# Nanobody variants against peptide methionine sulfoxide reductase

The target, peptide methionine sulfoxide reductase from Rhodobacterales: MTTAELQAFLAAFDALPLGAFTSLADGRKYAVIRQNLAAGKAQKLVARELGGGDYISLNLYRLASGARLKPCEMPAEKVVRFVLDLNVME

The starting nanobody, numbered sequentially along its chain: QWQLVESGGGLVQAGGSLRLSCTASGFTFSLYFMGWYRQTAGNEREWVAFIKRNGDTYYADSVKGRFTISRDNAKNTVYLQMNSLKPEDTAVYYCAALNTRNRGTVHWGQGTPVTVSS

Predicted complex (target, then binder):
């Protein structure tokens, strides 16, 4: 993952609602939860496709050395694509 | 062959404005996330602004309220309107295209220099 991609991901991720919301990504609907952990030092996002089998899970750690994206048992490209493609549904 | 061509850079006095353009060819522009980055000598490229395929925009804290990114998919062009320019904005500005469907490939322009004099 390039530095440019990580920077775009962080901008999009920080703009997402905290808590539960629904989204549309690549034509598919997801139930999404974004939460702060460890007193704000870590963040978690989990998404489950509504009516399908897709699943997104990631942790994001904000360290002095920079942000560290940790996907949960999936490629980083999958979670980055999800967040960059995501439209929050009202 | 894909191509990104930046234009609109130059010399401007502090407090002034510039509008950068980046015209794309050789790929389906509407499927790409577009961004502007900048670089000073001896430093890594710094993210400036990003625009999603759906038009949502994001800005670095250092430029919020002064810079505006926009896109015109019919013209395959992304713009950066830079207002209230400061000497700290002096850099080479690069257009970038990101396609997450092809495993995060990044296309870069060759850059357009911007100098802001005090």

All structures were computer models, and the effects on binding were predicted from them rather than measured.

## CDR3 and the target's charged residues

The first variant swapped T to V at position 105, in the binder's CDR3, and gave a large predicted loss. T105 had only grazed the target's E5, yet with valine the binder could not be placed confidently on the target. Valine has a methyl where threonine has a hydroxyl, so the hydroxyl may have supported the loop's shape, but the contacts did not explain the loss.

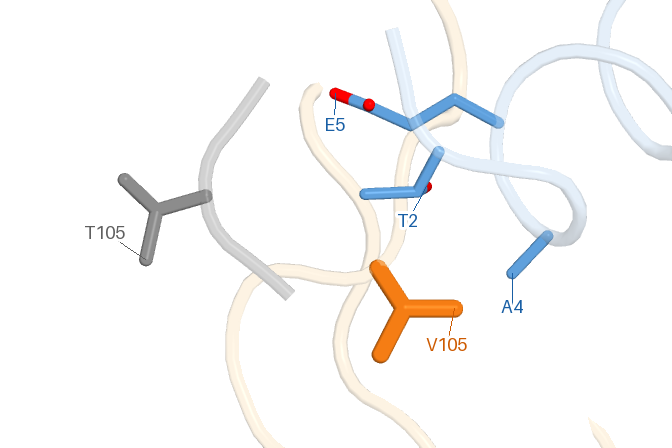
T to V at position 105, with the variant laid onto the earlier pose, showing the old side chain in gray, the new one in orange and target residues T2, A4 and E5 in blue. Dashes in these pictures mark polar contacts in a single prediction; the discussion ignores those that don't recur across predictions.

Swapping R to L at position 103, also in CDR3, gave a large predicted gain, and this variant became the incumbent. Arginine had rested against the target's E77, whereas leucine lay against E5 and V80 as well. It probably suited a surface formed by valine and the carbon stems of the glutamates. The binder's G104 also gained a backbone hydrogen bond to target E5, and its T100 met target D85, although its K52 lost a hydrogen bond to the backbone of target V83.

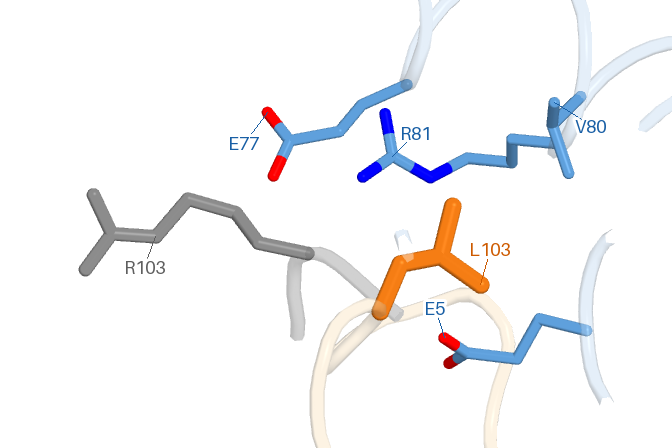
R to L at position 103, with target residues E5, E77, V80 and R81.

R to K at position 101 was predicted to be neutral, and the incumbent stayed. Both residues formed a salt bridge with the target's D26. Lysine avoided arginine's close approach to the like-charged target R81, while the binder's T100 lost its contact with R81. Either positive side chain seemed adequate here.

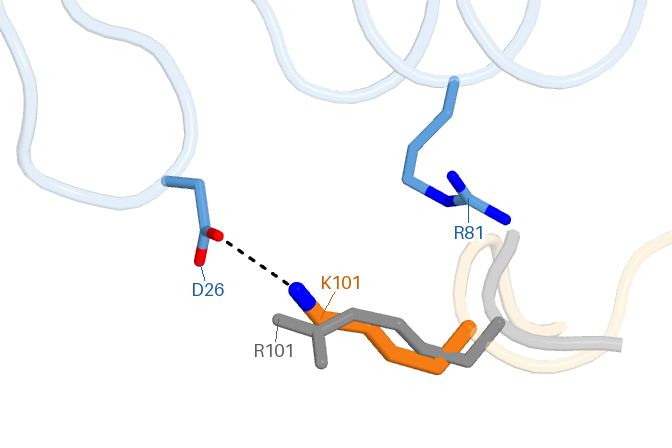
R to K at position 101, with target residues D26 and R81.

Predicted affinity decreased sharply with L to K at position 103. Leucine's packing against the target's E5, E77 and V80 gave way to a glancing contact with E5. Elsewhere, binder N54 gained packing against target N87, and binder K52 lost a hydrogen bond to the backbone of target L84. Despite the nearby glutamates, a flexible, positive side chain appeared to be a poor substitute for a branched, nonpolar one.

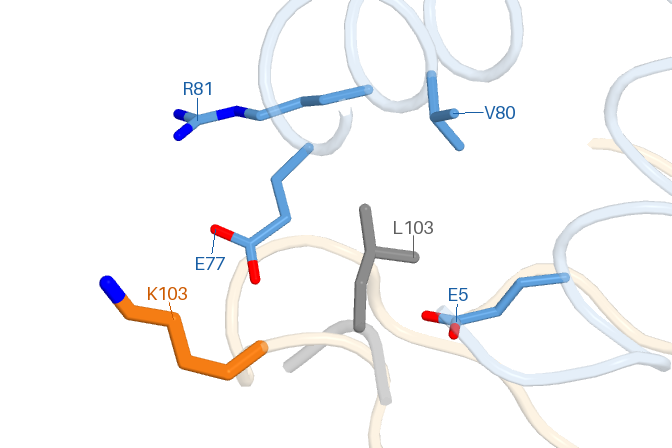
L to K at position 103, shown with the target's E5, E77, V80 and R81.

## The flank of CDR2 and the middle of CDR3

In CDR2, Y to D at position 58 left predicted affinity about the same and was not kept. Tyrosine had covered the target's helical A11, A12 and A15, while aspartate only skimmed A11 and A15. Neighboring contacts rearranged: binder F50 left target A8 and L84 for A11, binder F33 reached A8, and binder W47 made a backbone hydrogen bond to target Q7. The new contacts may have offset the loss of the ring.

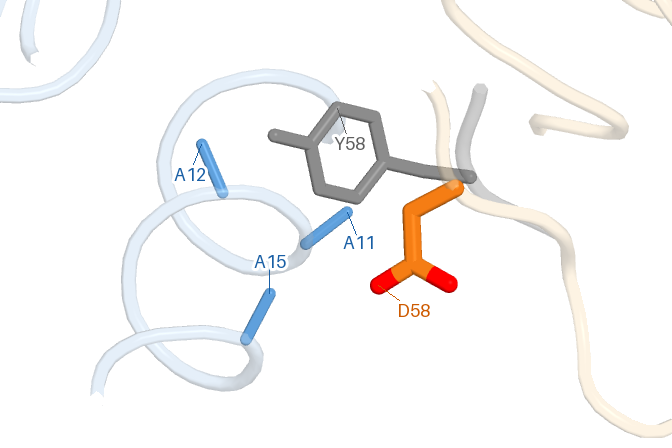
Y to D at position 58, with target residues A11, A12 and A15.

G to M at position 104, in CDR3, was predicted to be deleterious. Glycine's backbone hydrogen bond to the target's E5 disappeared, and methionine made only marginal contact with E5 and E77. The binder's L103, T100 and F50 also lost their packing against target E5, R81 and L84, respectively. Glycine permits backbone shapes that other residues resist, so adding a side chain may have unseated the loop.

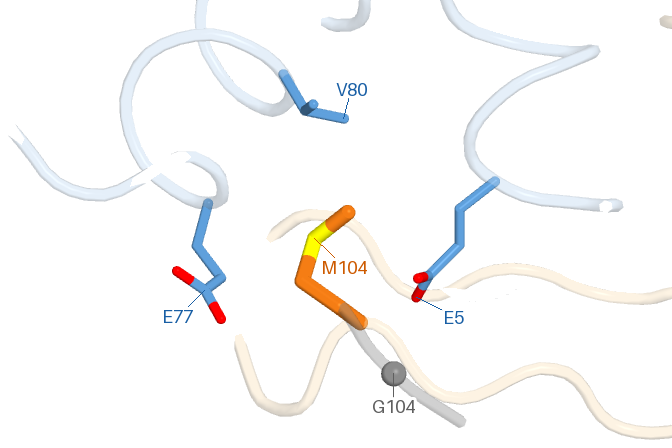
G to M at position 104, with the old binder laid onto the new pose beside target residues E5, E77 and V80.

The variant with D to S at position 56 showed no appreciable predicted change, so aspartate remained. This CDR2 residue had just brushed the target's N87, and serine found no lasting partner. The negative charge apparently mattered little at this edge of the interface.

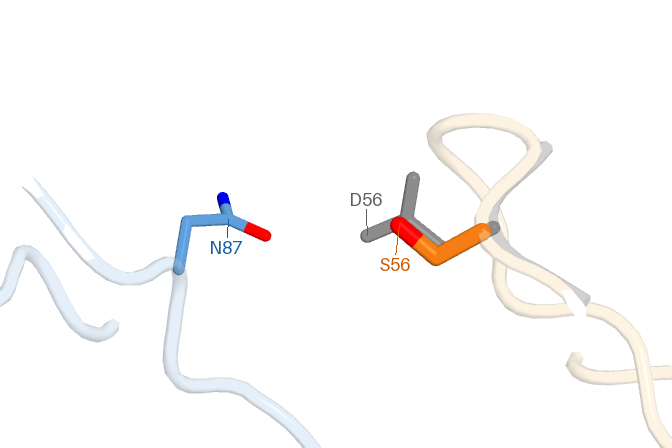
D to S at position 56, with the target's N87.

N to S at position 102 was predicted to be neutral and was not carried forward. Asparagine and serine each made only faint contact with the target's E5. Although it sat between the binder's well-engaged R101 and L103, this side chain seemed to contribute little.

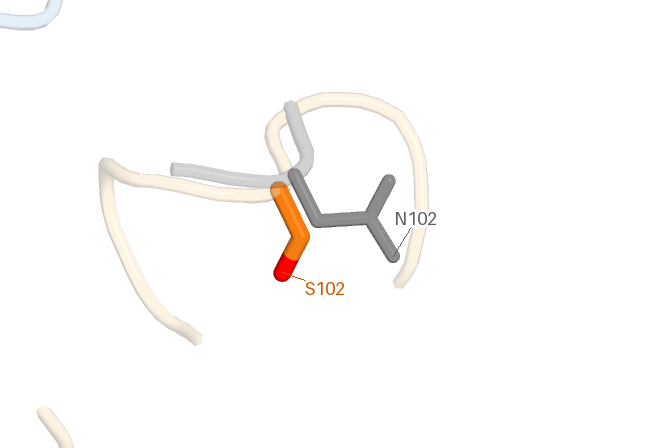
N to S at position 102, with no target residue near enough to be drawn.

G to D at position 104 brought a large predicted loss. The backbone hydrogen bond to the target's E5 was again missing, leaving aspartate in loose contact with target M1, T2 and E5. That both methionine and aspartate lost this bond suggested a need for glycine's small size or flexibility. A negative charge near E5 may have added to the penalty.

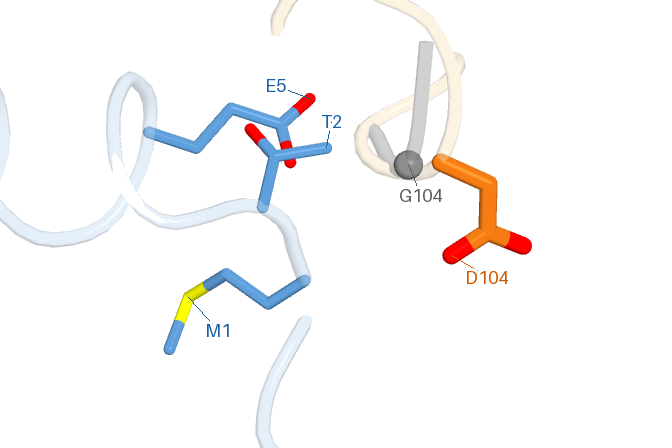
G to D at position 104, with target residues M1, T2 and E5.

## CDR1 and CDR3 along the target's C-terminal helix

With F to L at position 33, in CDR1, predicted affinity increased, and the variant became the incumbent, carrying both L33 and L103. Leucine sat against the target's L84, as phenylalanine had. Around it, binder K52 regained its hydrogen bond to the backbone of target V83 and lost the one to L84, binder N54 settled against target N87, and binder F50 left L84. The smaller side chain may have let the adjacent CDR2 fit more favorably.

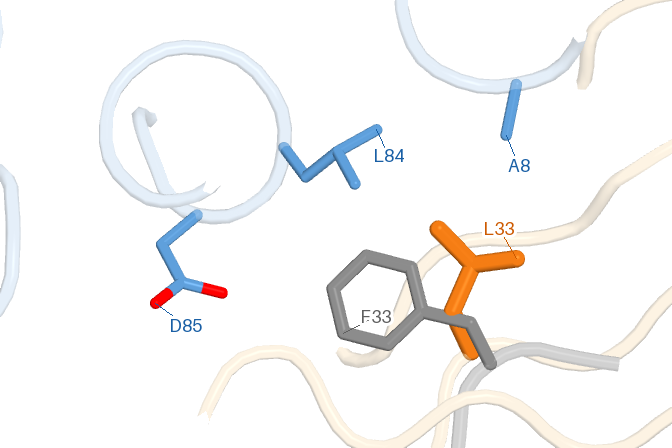
F to L at position 33, with target residues A8, L84 and D85.

L to G at position 103 was predicted to be strongly deleterious. Removing the side chain erased the packing against the target's E5, E77 and V80, leaving a trace of contact with E77. The binder's T100 also lost its hydrogen bond and packing with target D85. New contacts, including a salt bridge from binder R101 to D85, evidently did not compensate. Leucine's value thus seemed to lie in the surface it supplied, beyond simply being uncharged.

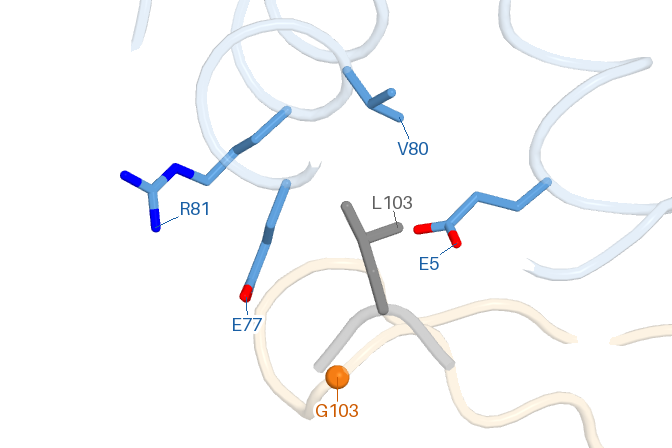
L to G at position 103, with the target's E5, E77, V80 and R81.

R to K at position 101, now made in the incumbent carrying L33, produced essentially no predicted change, and arginine was retained. Lysine preserved the salt bridge to the target's D26. It shed both the packing against target R81 and the close approach of like charges, effects that may have roughly cancelled.

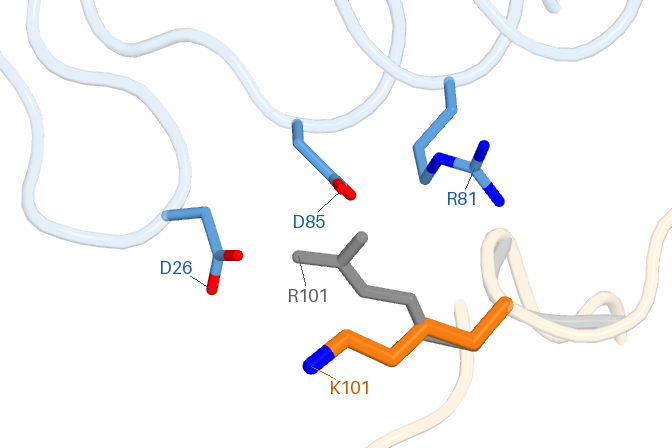
R to K at position 101, with target residues D26, R81 and D85.

Predicted affinity held about steady with T to S at position 100, which left the incumbent in place. Serine kept the hydrogen bond to the target's D85 and the contacts with R81 and L84, giving up only the packing against D85. Both residues carry a hydroxyl, and threonine's extra methyl appeared dispensable.

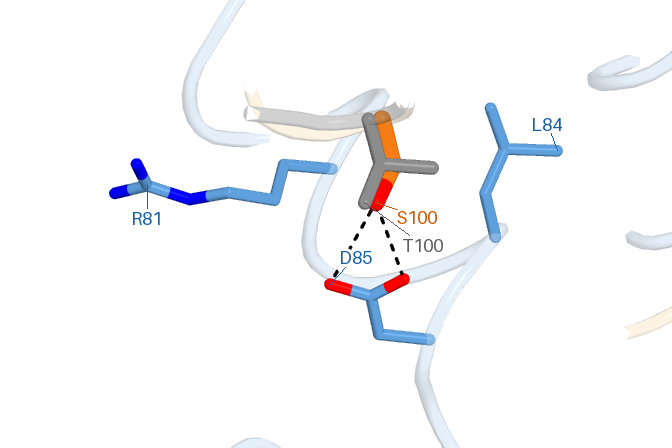
T to S at position 100, with target residues R81, L84 and D85.

## Around the target's N-terminal helix

Y to I at position 58 was predicted to be beneficial, and I58 joined L33 and L103 in the incumbent. Isoleucine lay against the target's A11 and A12 but no longer reached A15, so a wider reach could not explain the gain. A compact aliphatic side chain may have fitted the alanine methyl groups better. This would agree with the neutral aspartate variant, which had suggested that the ring offered little net advantage.

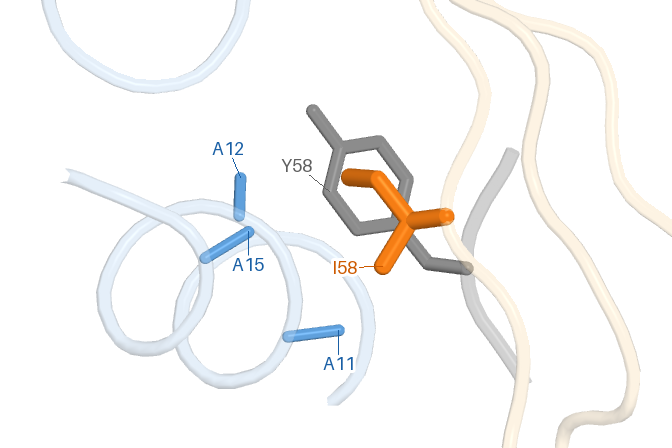
Y to I at position 58, with the target's A11, A12 and A15.

The swap of V to N at position 106, in CDR3, was predicted to be neutral and was set aside. Asparagine kept valine's packing against the target's T2 and E5 and added hydrogen bonds to them, while binder K52 lost its bond to the backbone of target V83. A polar group must give up bonds to water when it enters an interface, which may be why the new bonds brought no net benefit.

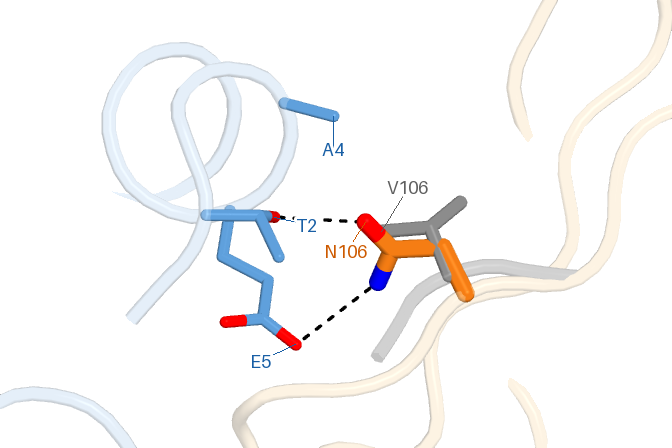
V to N at position 106, with target residues T2, A4 and E5.

L to R at position 103, a return to the starting residue, caused a large predicted loss. Arginine lay against the target's E77 and even formed a salt bridge with it, but the packing against E5 and V80 was gone, as was the bond from binder K52 to target V83. Together with the lysine and glycine variants, this pointed to nonpolar fit mattering more here than charge pairing.

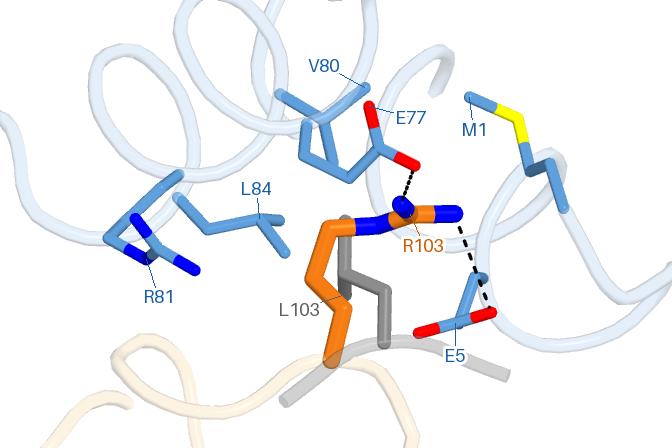
L to R at position 103, with target residues M1, E5, E77, V80, R81 and L84.

For V to K at position 106, predicted affinity decreased steeply. Lysine made a salt bridge with the target's E5 in place of valine's packing against T2 and E5, and the binder shifted on the target. Its L98 lost contact with target E5, its F50 with target Q7, and its K52 with the backbone of target V83. Since asparagine had been tolerated, lysine's length or charge was a likelier cause than polarity alone.

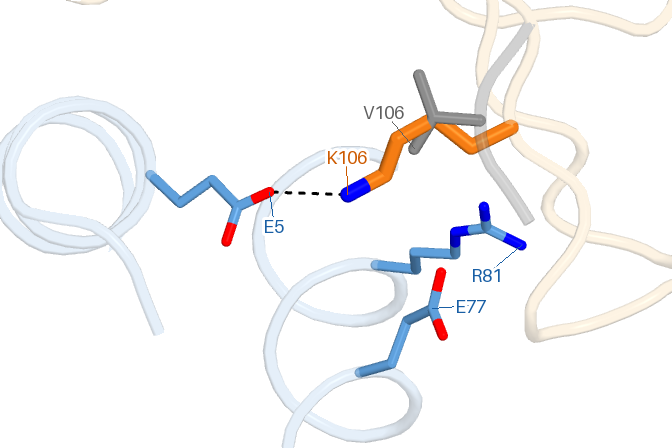
V to K at position 106, with the old binder laid onto the new pose beside target residues E5, E77 and R81.

## CDR1 and CDR2 beside the target's L84 and D85

L to Y at position 33 resulted in a predicted loss. Tyrosine still leaned on the target's L84 and added a hydrogen bond to its backbone. Binder R45 gained a backbone hydrogen bond to target Q7, while binder K52 lost its bond to target V83, though that had also happened in the neutral N106 variant. With both phenylalanine and tyrosine falling behind leucine, an aromatic ring may have been too bulky for the best fit.

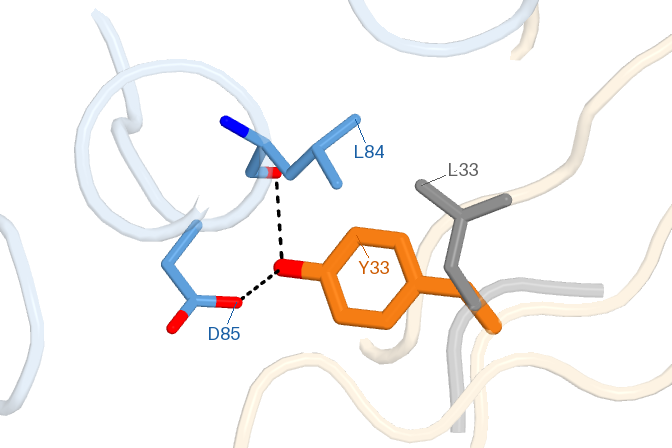
L to Y at position 33, with target residues L84 and D85.

R to A at position 53, in CDR2, made little difference to predicted affinity, and the incumbent stood. Arginine's salt bridge with the target's D85 vanished, and alanine had no consistent contact of its own. The binder's N54 gained a hydrogen bond to the backbone of target L86. Either that bond compensated, or the salt bridge had been worth little.

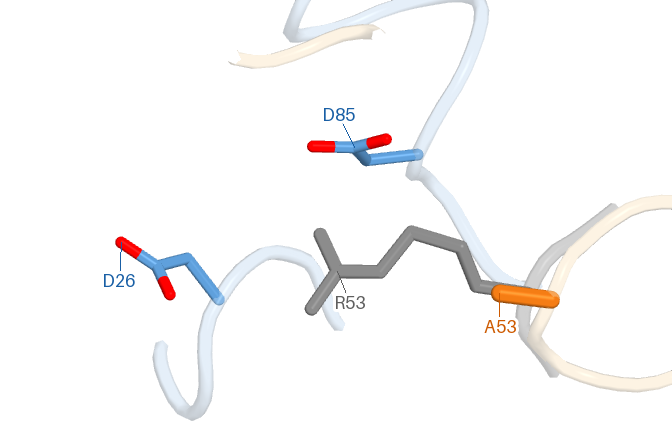
R to A at position 53, with target residues D26 and D85.

## The interface as a whole

The best design combined F to L at position 33, Y to I at position 58 and R to L at position 103. It showed a large predicted gain over the start, and its interface was modelled with confidence.

Its sequence: QWQLVESGGGLVQAGGSLRLSCTASGFTFSLYLMGWYRQTAGNEREWVAFIKRNGDTIYADSVKGRFTISRDNAKNTVYLQMNSLKPEDTAVYYCAALNTRNLGTVHWGQGTPVTVSS

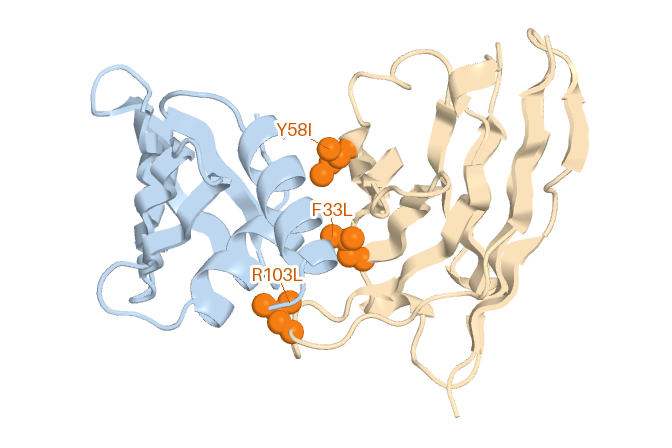
The whole final complex, with the target in pale blue, the binder in pale orange and the side chains that differ from the start as orange spheres.

The predictions favored medium-sized aliphatic side chains on the binder: above all L103 against the target's E5, E77 and V80, then L33 against target L84 and I58 against target A11 and A12. They also favored keeping the binder's G104, with its backbone hydrogen bond to target E5, and its T105, whose role remained unexplained. The binder's Y37, W47, F50, L98 and W108 lined the target's N-terminal helix, while its K52 and N54 made hydrogen bonds around the end of the C-terminal helix, but none of these was varied.

Other binder positions allowed a choice: threonine or serine at 100 beside target D85, arginine or lysine at 101 opposite target D26, and valine or asparagine at 106 against target T2 and E5. Positions 53, 56 and 102 each accepted a smaller residue.

The predictions argued against aromatic rings at binder position 33, positive side chains or glycine at 103, methionine or aspartate at 104, valine at 105 and lysine at 106. Even beside this target's acidic residues, they favored close nonpolar packing over salt bridges made at its expense.